# A minibinder against a bacterial hydrogenase maturation protease

A glutamate stood out at this site on the bacterial hydrogenase maturation protease, a negative charge set among the leucines and alanines of a largely helical surface. A 64-residue minibinder lay across it. All structures and binding outcomes described here were computed, and none was measured.

Target sequence: MAMGDTLILGLGNPLRGDDGLGPAVVEWLRRQGLPPGTVVIDGGTGGLDLVLTMMGYRRVLIVDAAELGRAPGAWACFRPDLARVETMEAAFSMHQAGLAEALALGAALRVLPEEVVIFGVQPAQTGWAPGLSAEVQAVVPVVGQEILRTLASSPQVGGRDRYETGSEYGEDSDHR

Starting binder sequence: MRRRRYSFDEYREMFFEFIEKLIEKNPSLSNLIHKLEESEDVLDRLVERFQELMEEEEERRRRR

That glutamate, the target's Glu101, lay beside the binder's second helix and the loop preceding it. The binder's first helix covered target Leu105, Ala108 and Leu109, and its third ran from target Leu48 to Arg110. Each round introduced binder mutations into the best design so far.

## The loop and its flanking helices

Following Leu29Phe in round 1, the target was predicted to be bound less well than by the starting design. The binder's loop leucine had rested against target Glu101 and Ala104. A rigid ring may have been harder to accommodate in this design, but no dependable pose emerged to show it.

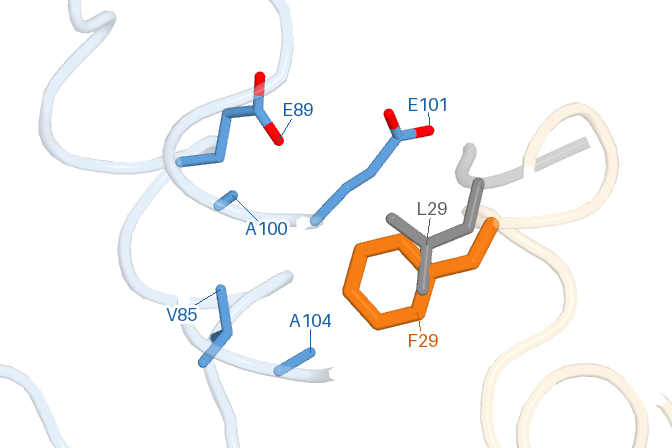
Leu29Phe near target Glu89, Glu101 and Ala104, with the old side chain gray, the new one orange and target residues blue. In every panel, a dashed line is a polar contact in that particular model; only those that persist from model to model count as bonds in the text.

According to the prediction, the Leu22Ile + Asn26His variant of round 2 bound worse than the starting design. Leu22, in the first helix, had contacted target Leu105 and Ala108, while Asn26, in the loop, had met target Glu86. The variant could not be placed reliably, and the effects of earlier branching and an added ring could not be separated.

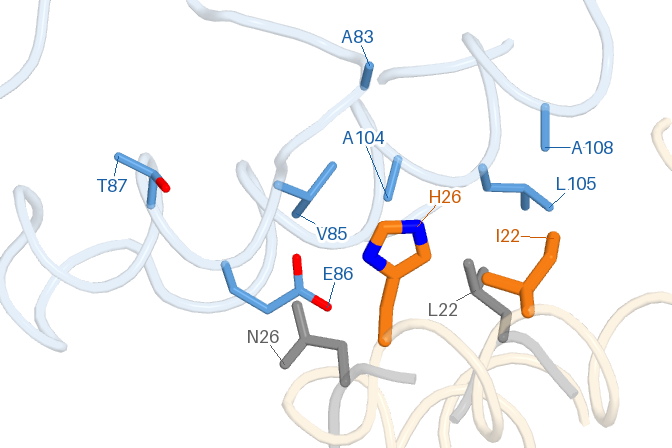
Leu22Ile + Asn26His near target Glu86, Leu105 and Ala108.

In round 3, the model indicated that Leu32Tyr greatly weakened the interface. Leu32, in the second helix, had sat against target Leu48 and Glu101. The new arrangement was uncertain, but a broad, stiff ring probably suited that space poorly.

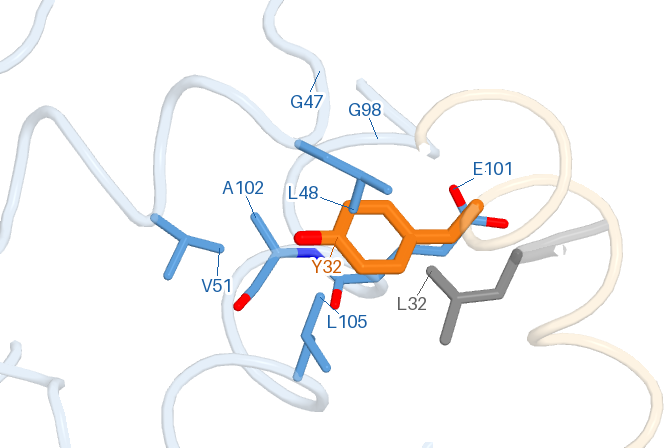
Leu32Tyr laid onto the earlier design's pose, beside target Leu48, Glu101 and Leu105.

The Leu29Lys + Leu46Val mutant of round 4 looked like a large step backward in the prediction. It put a charge on the loop facing target Glu101 and Ala104, and shortened a third-helix leucine that had reached target Val51 and Leu52. Either change could have cost nonpolar contact, and no clear pose distinguished them.

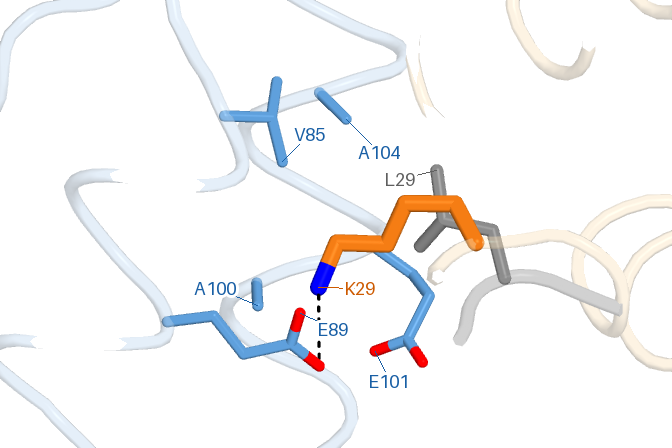
Leu29Lys near target Glu89, Glu101 and Ala104.

## The charged rim and the Leu48 patch

Following Glu57Trp in round 5, predicted binding fell below that of the starting design. Glu57, in the third helix, had formed a salt bridge with target Arg110. Tryptophan could not supply that charge pairing, a plausible cost, although its own position remained unresolved.

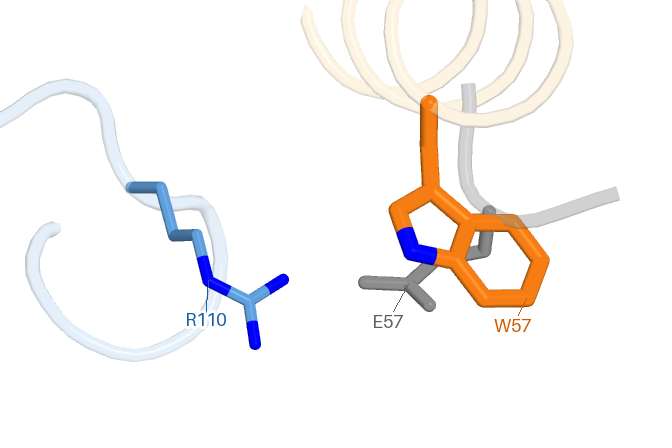
Glu57Trp beside target Arg110.

Round 6's Asn26Asp + Arg45Ile variant was computed to bind worse than the starting design. The aspartate brought a negative charge near target Glu86, and the isoleucine replaced a long third-helix side chain that had lain on target Leu52. Repulsion or lost reach might have been responsible, but the complex was too uncertain to tell.

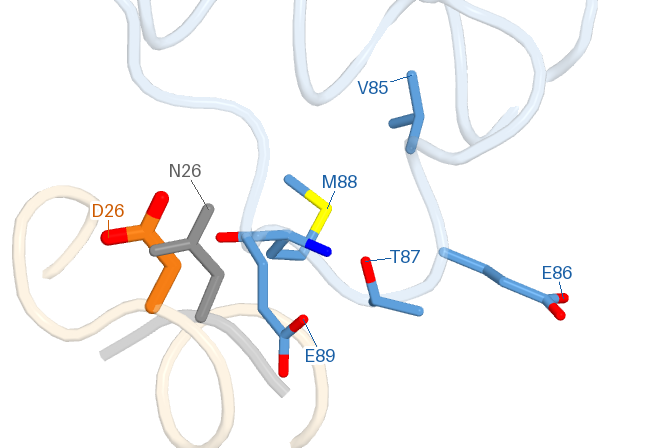
Asn26Asp near target Glu86 and Glu89.

The model reported that Val42Ala, in round 7, severely weakened the interface. Val42, in the third helix, had touched target Leu48, Asp49 and Leu52. No trustworthy pose remained, and a lone methyl group was probably too small to fill the space.

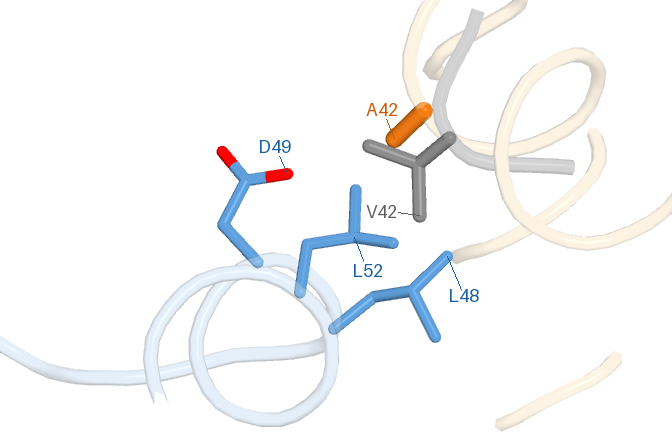
Val42Ala facing target Leu48, Asp49 and Leu52.

In round 8, the Leu32Arg mutant appeared to be a setback for predicted binding. Arginine could in principle have paired with target Glu101, but the model settled on no such arrangement. Because the leucine had also covered target Leu48, the position probably needed a nonpolar side chain more than a complementary charge.

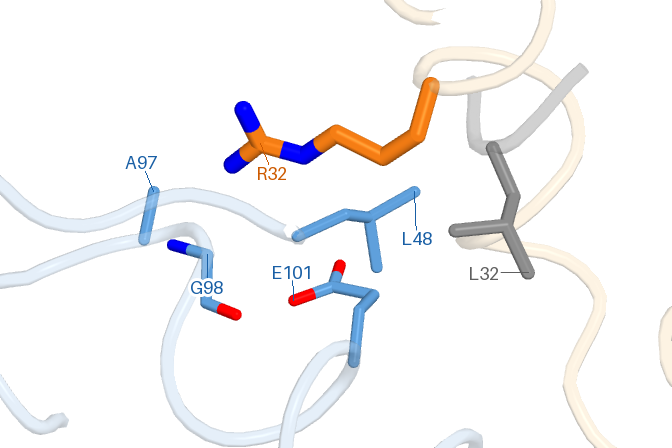
Leu32Arg near target Leu48, Gly98 and Glu101.

With Lys35Ile + Glu57Tyr in round 9, the target was expected to be held less well than by the starting design. Lys35, in the second helix, had leaned on target Leu48 and formed a salt bridge with Glu101, while Glu57 had paired with target Arg110. The mutations removed both charges and left the pose in doubt, so neither could be blamed alone.

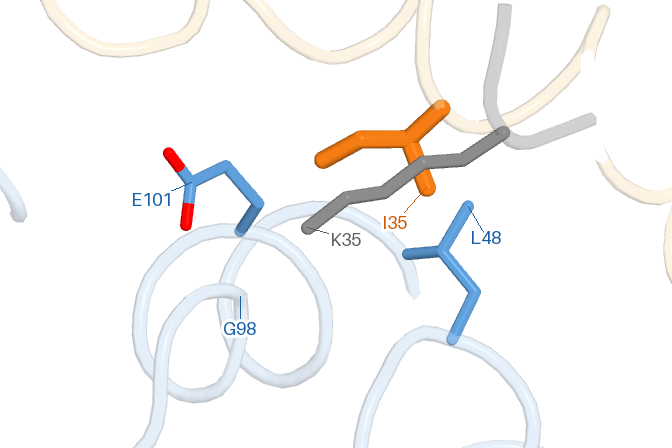
Lys35Ile near target Leu48, Gly98 and Glu101.

## Around Leu109 and Glu86

According to the prediction, round 10's Phe18Tyr + Asn26Asp variant bound far worse than the starting design. Phe18, in the first helix, had covered target Ala108 and Leu109. A hydroxyl there might have lacked a partner, and the aspartate again approached target Glu86. The model offered no firm placement with which to test either explanation.

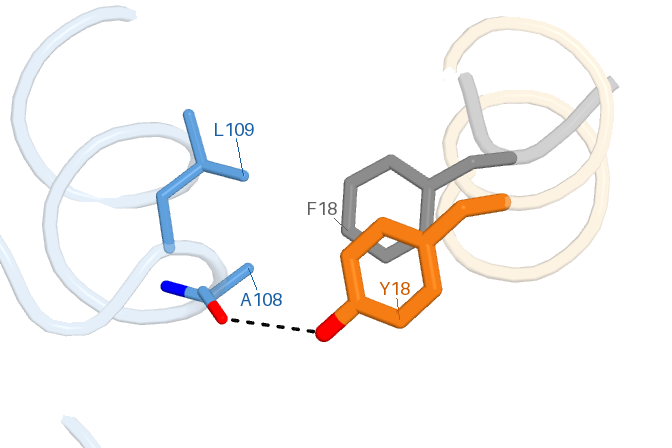
Phe18Tyr beside target Ala108 and Leu109.

In round 11, the model suggested that Phe50Met weakened the interface. Phe50, in the third helix, had pressed against target Leu109. Methionine kept the nonpolar character but gave up the flat, rigid face, which may have mattered, though its contacts could not be established.

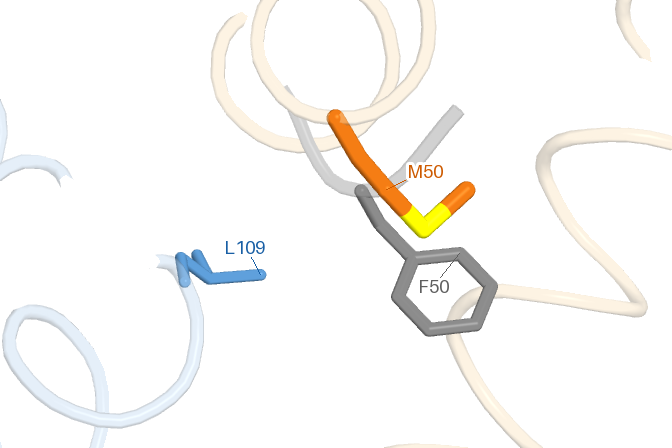
Phe50Met beside target Leu109.

The Asn26Phe mutant of round 12 looked like a step backward in the computation. The small polar asparagine next to target Glu86 became a large hydrophobic ring, and the binder had no well-defined placement. This acidic edge probably offered the ring little to settle against. The starting design remained the best design so far.

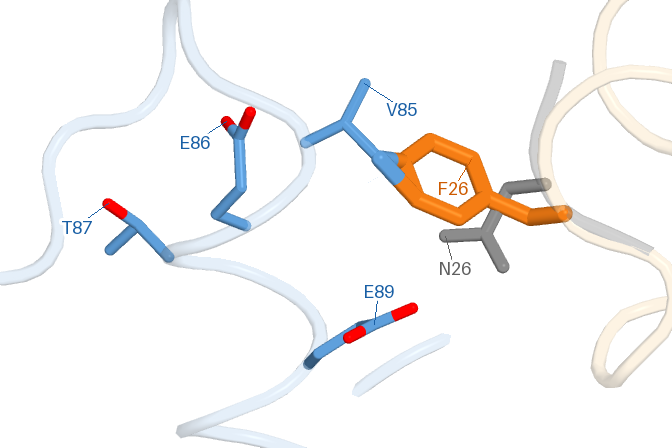
Asn26Phe near target Val85, Glu86 and Glu89.

## From Asp49 to Glu101

Following Val42Thr in round 13, the target was predicted to be bound better than by the starting design, and the mutation was carried forward. Threonine still touched target Leu48 and Asp49, but no longer Leu52. Elsewhere, binder Leu22 drew away from target Leu105, and binder Ser28 packed less against target Glu89.

These losses did not explain the gain. Unlike alanine, however, threonine preserved valine's branched shape, and its hydroxyl may have been a better neighbor for Asp49, although no hydrogen bond was identified.

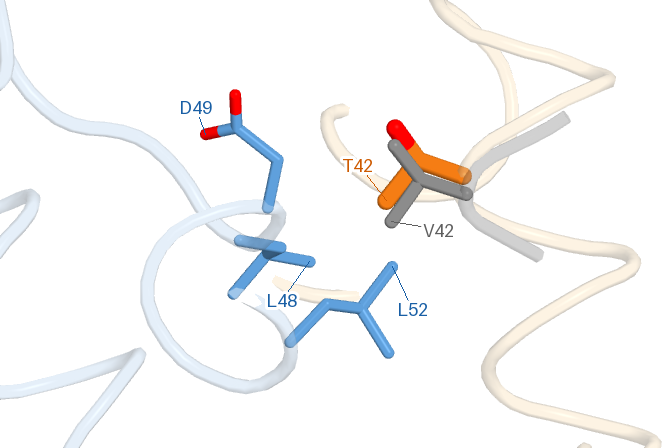
Val42Thr facing target Leu48, Asp49 and Leu52.

Round 14's Leu32Met variant was computed to bind better than the best design so far, and it was kept alongside Thr42. Methionine maintained the contacts with target Leu48 and Glu101 and also reached Leu105. Binder Asn26 settled against target Glu86, while binder Lys35 and Thr42 lost touch with target Leu48. A flexible, unbranched, uncharged chain probably extended into the hydrophobic surface more comfortably than the tyrosine ring or charged arginine could.

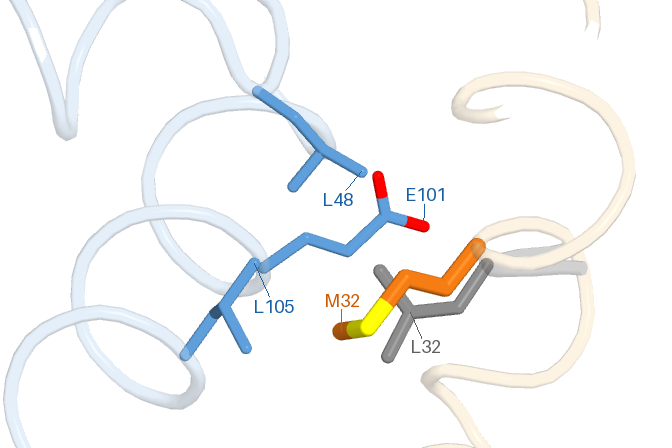
Leu32Met among target Leu48, Glu101 and Leu105.

## The third helix and the loop

In round 15, the model indicated that Arg49Val + Arg60Gln strengthened the interface, and both mutations joined the best design so far. In that design, binder Arg49 had lain against target Met55 and Val111. Valine kept those neighbors and added Leu109. Arg60 had stood close to the like charge of target Arg110, whereas glutamine made no lasting contact. A seemingly marginal contact between binder Thr42 and target Leu52 was absent afterward.

Better hydrophobic packing and relief of repulsion were both plausible, but neither third-helix mutation was tested alone.

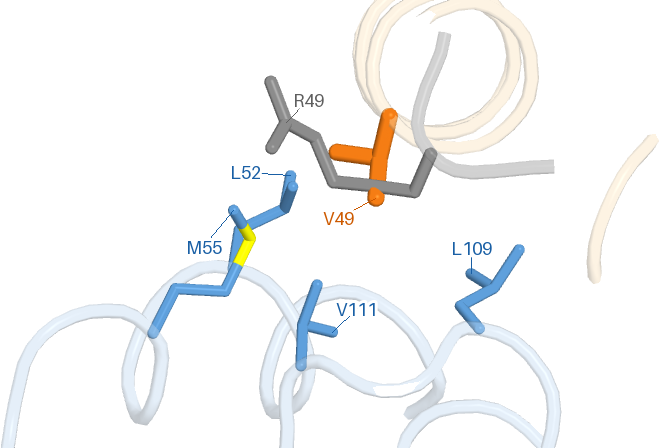
Arg49Val near target Met55, Leu109 and Val111.

The Leu53Tyr mutant of round 16 looked about even with the best design so far in the prediction, and it was not adopted. This third-helix position contacted target Leu109 and Arg110 with either side chain. There was apparently room for a ring, but it found no new partner.

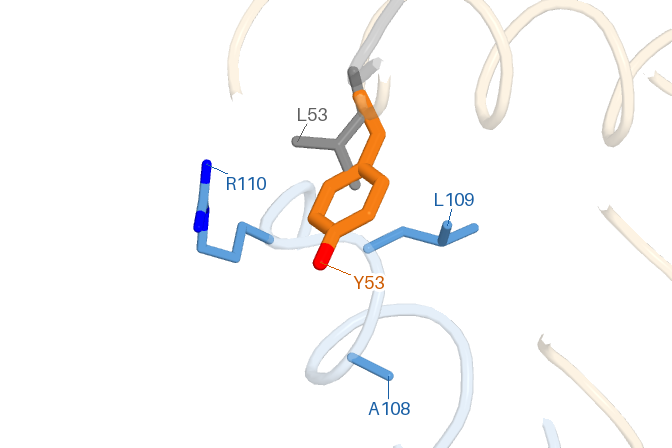
Leu53Tyr beside target Ala108, Leu109 and Arg110.

Following Leu29Phe, tried again in round 17, the target was predicted to be bound about as well as by the best design so far, and leucine stayed. The ring kept the contacts with target Glu101 and Ala104 and added Glu86 and Ala100, while binder Lys25 also met Glu86. The wider contact brought no clear benefit. The same mutation had lowered predicted binding in round 1, so its cost apparently depended on the rest of the binder.

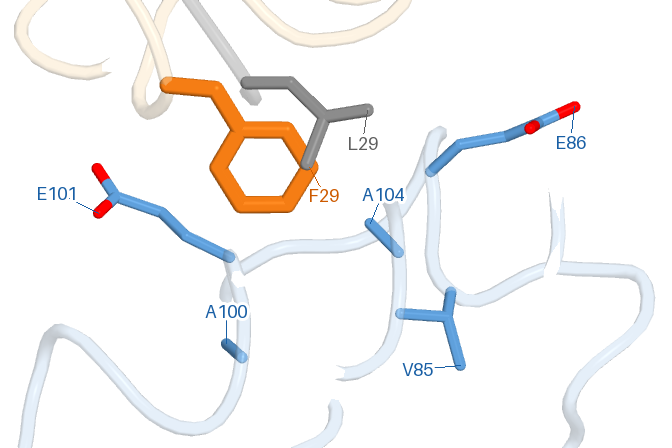
Leu29Phe near target Glu86, Ala100, Glu101 and Ala104.

According to the prediction, the Val49Trp variant of round 18 bound far worse than the best design so far. Valine had nestled among target Met55, Leu109 and Val111, and tryptophan yielded no credible pose. The space had admitted both a flexible arginine and a compact valine, so the rigid bulk of the indole was the likely obstacle.

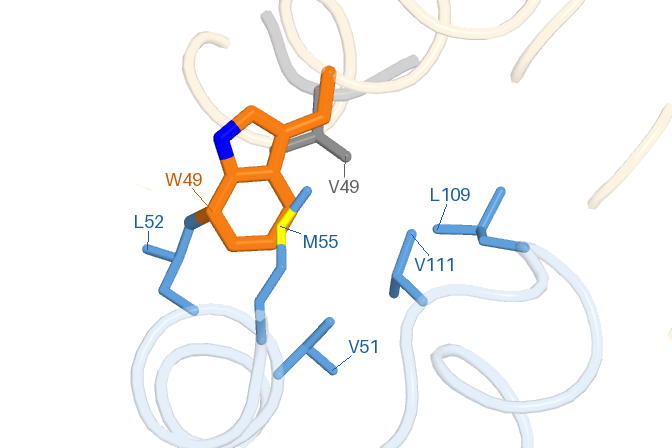
Val49Trp among target Leu52, Met55, Leu109 and Val111.

## The interface as a whole

The best design overall came from round 15 and carried Leu32Met + Val42Thr + Arg49Val + Arg60Gln. Its predicted binding was far better than that of the starting design, and its interface was modelled with confidence.

Final binder sequence: MRRRRYSFDEYREMFFEFIEKLIEKNPSLSNMIHKLEESEDTLDRLVEVFQELMEEEEEQRRRR

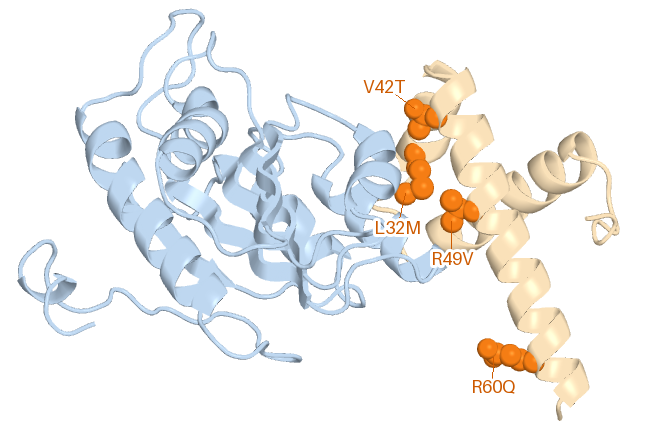
The whole final complex, with the target pale blue, the binder pale orange and the side chains that differ from the start as orange spheres.

The predictions favored close nonpolar coverage of the target's Leu105, Ala108 and Leu109, supplied by binder Phe15, Phe18, Leu22 and Phe50. Binder Leu36 covered target Leu48, and binder Leu46 met target Val51, Leu52 and Leu105. Binder position 32 did best with flexible methionine, position 42 with small, branched threonine beside target Asp49, and position 49 with compact valine, tested together with neutral Gln60. Leucine sufficed at binder positions 29 and 53.

Among polar contacts, the favored design kept binder Lys35 paired with target Glu101 and binder Ser28 hydrogen-bonded to target Glu89. It also retained Asn26 and Glu57, whose replacements had fared worse, although neither showed a target contact in the final model.

The predictions argued against large rings at binder positions 26, 32, 49 and 57, arginine at 32, alanine at 42 and methionine at 50. Less certainly, since the evidence came from paired mutations, they also discouraged placing like charges beside the target's Glu86 and Arg110.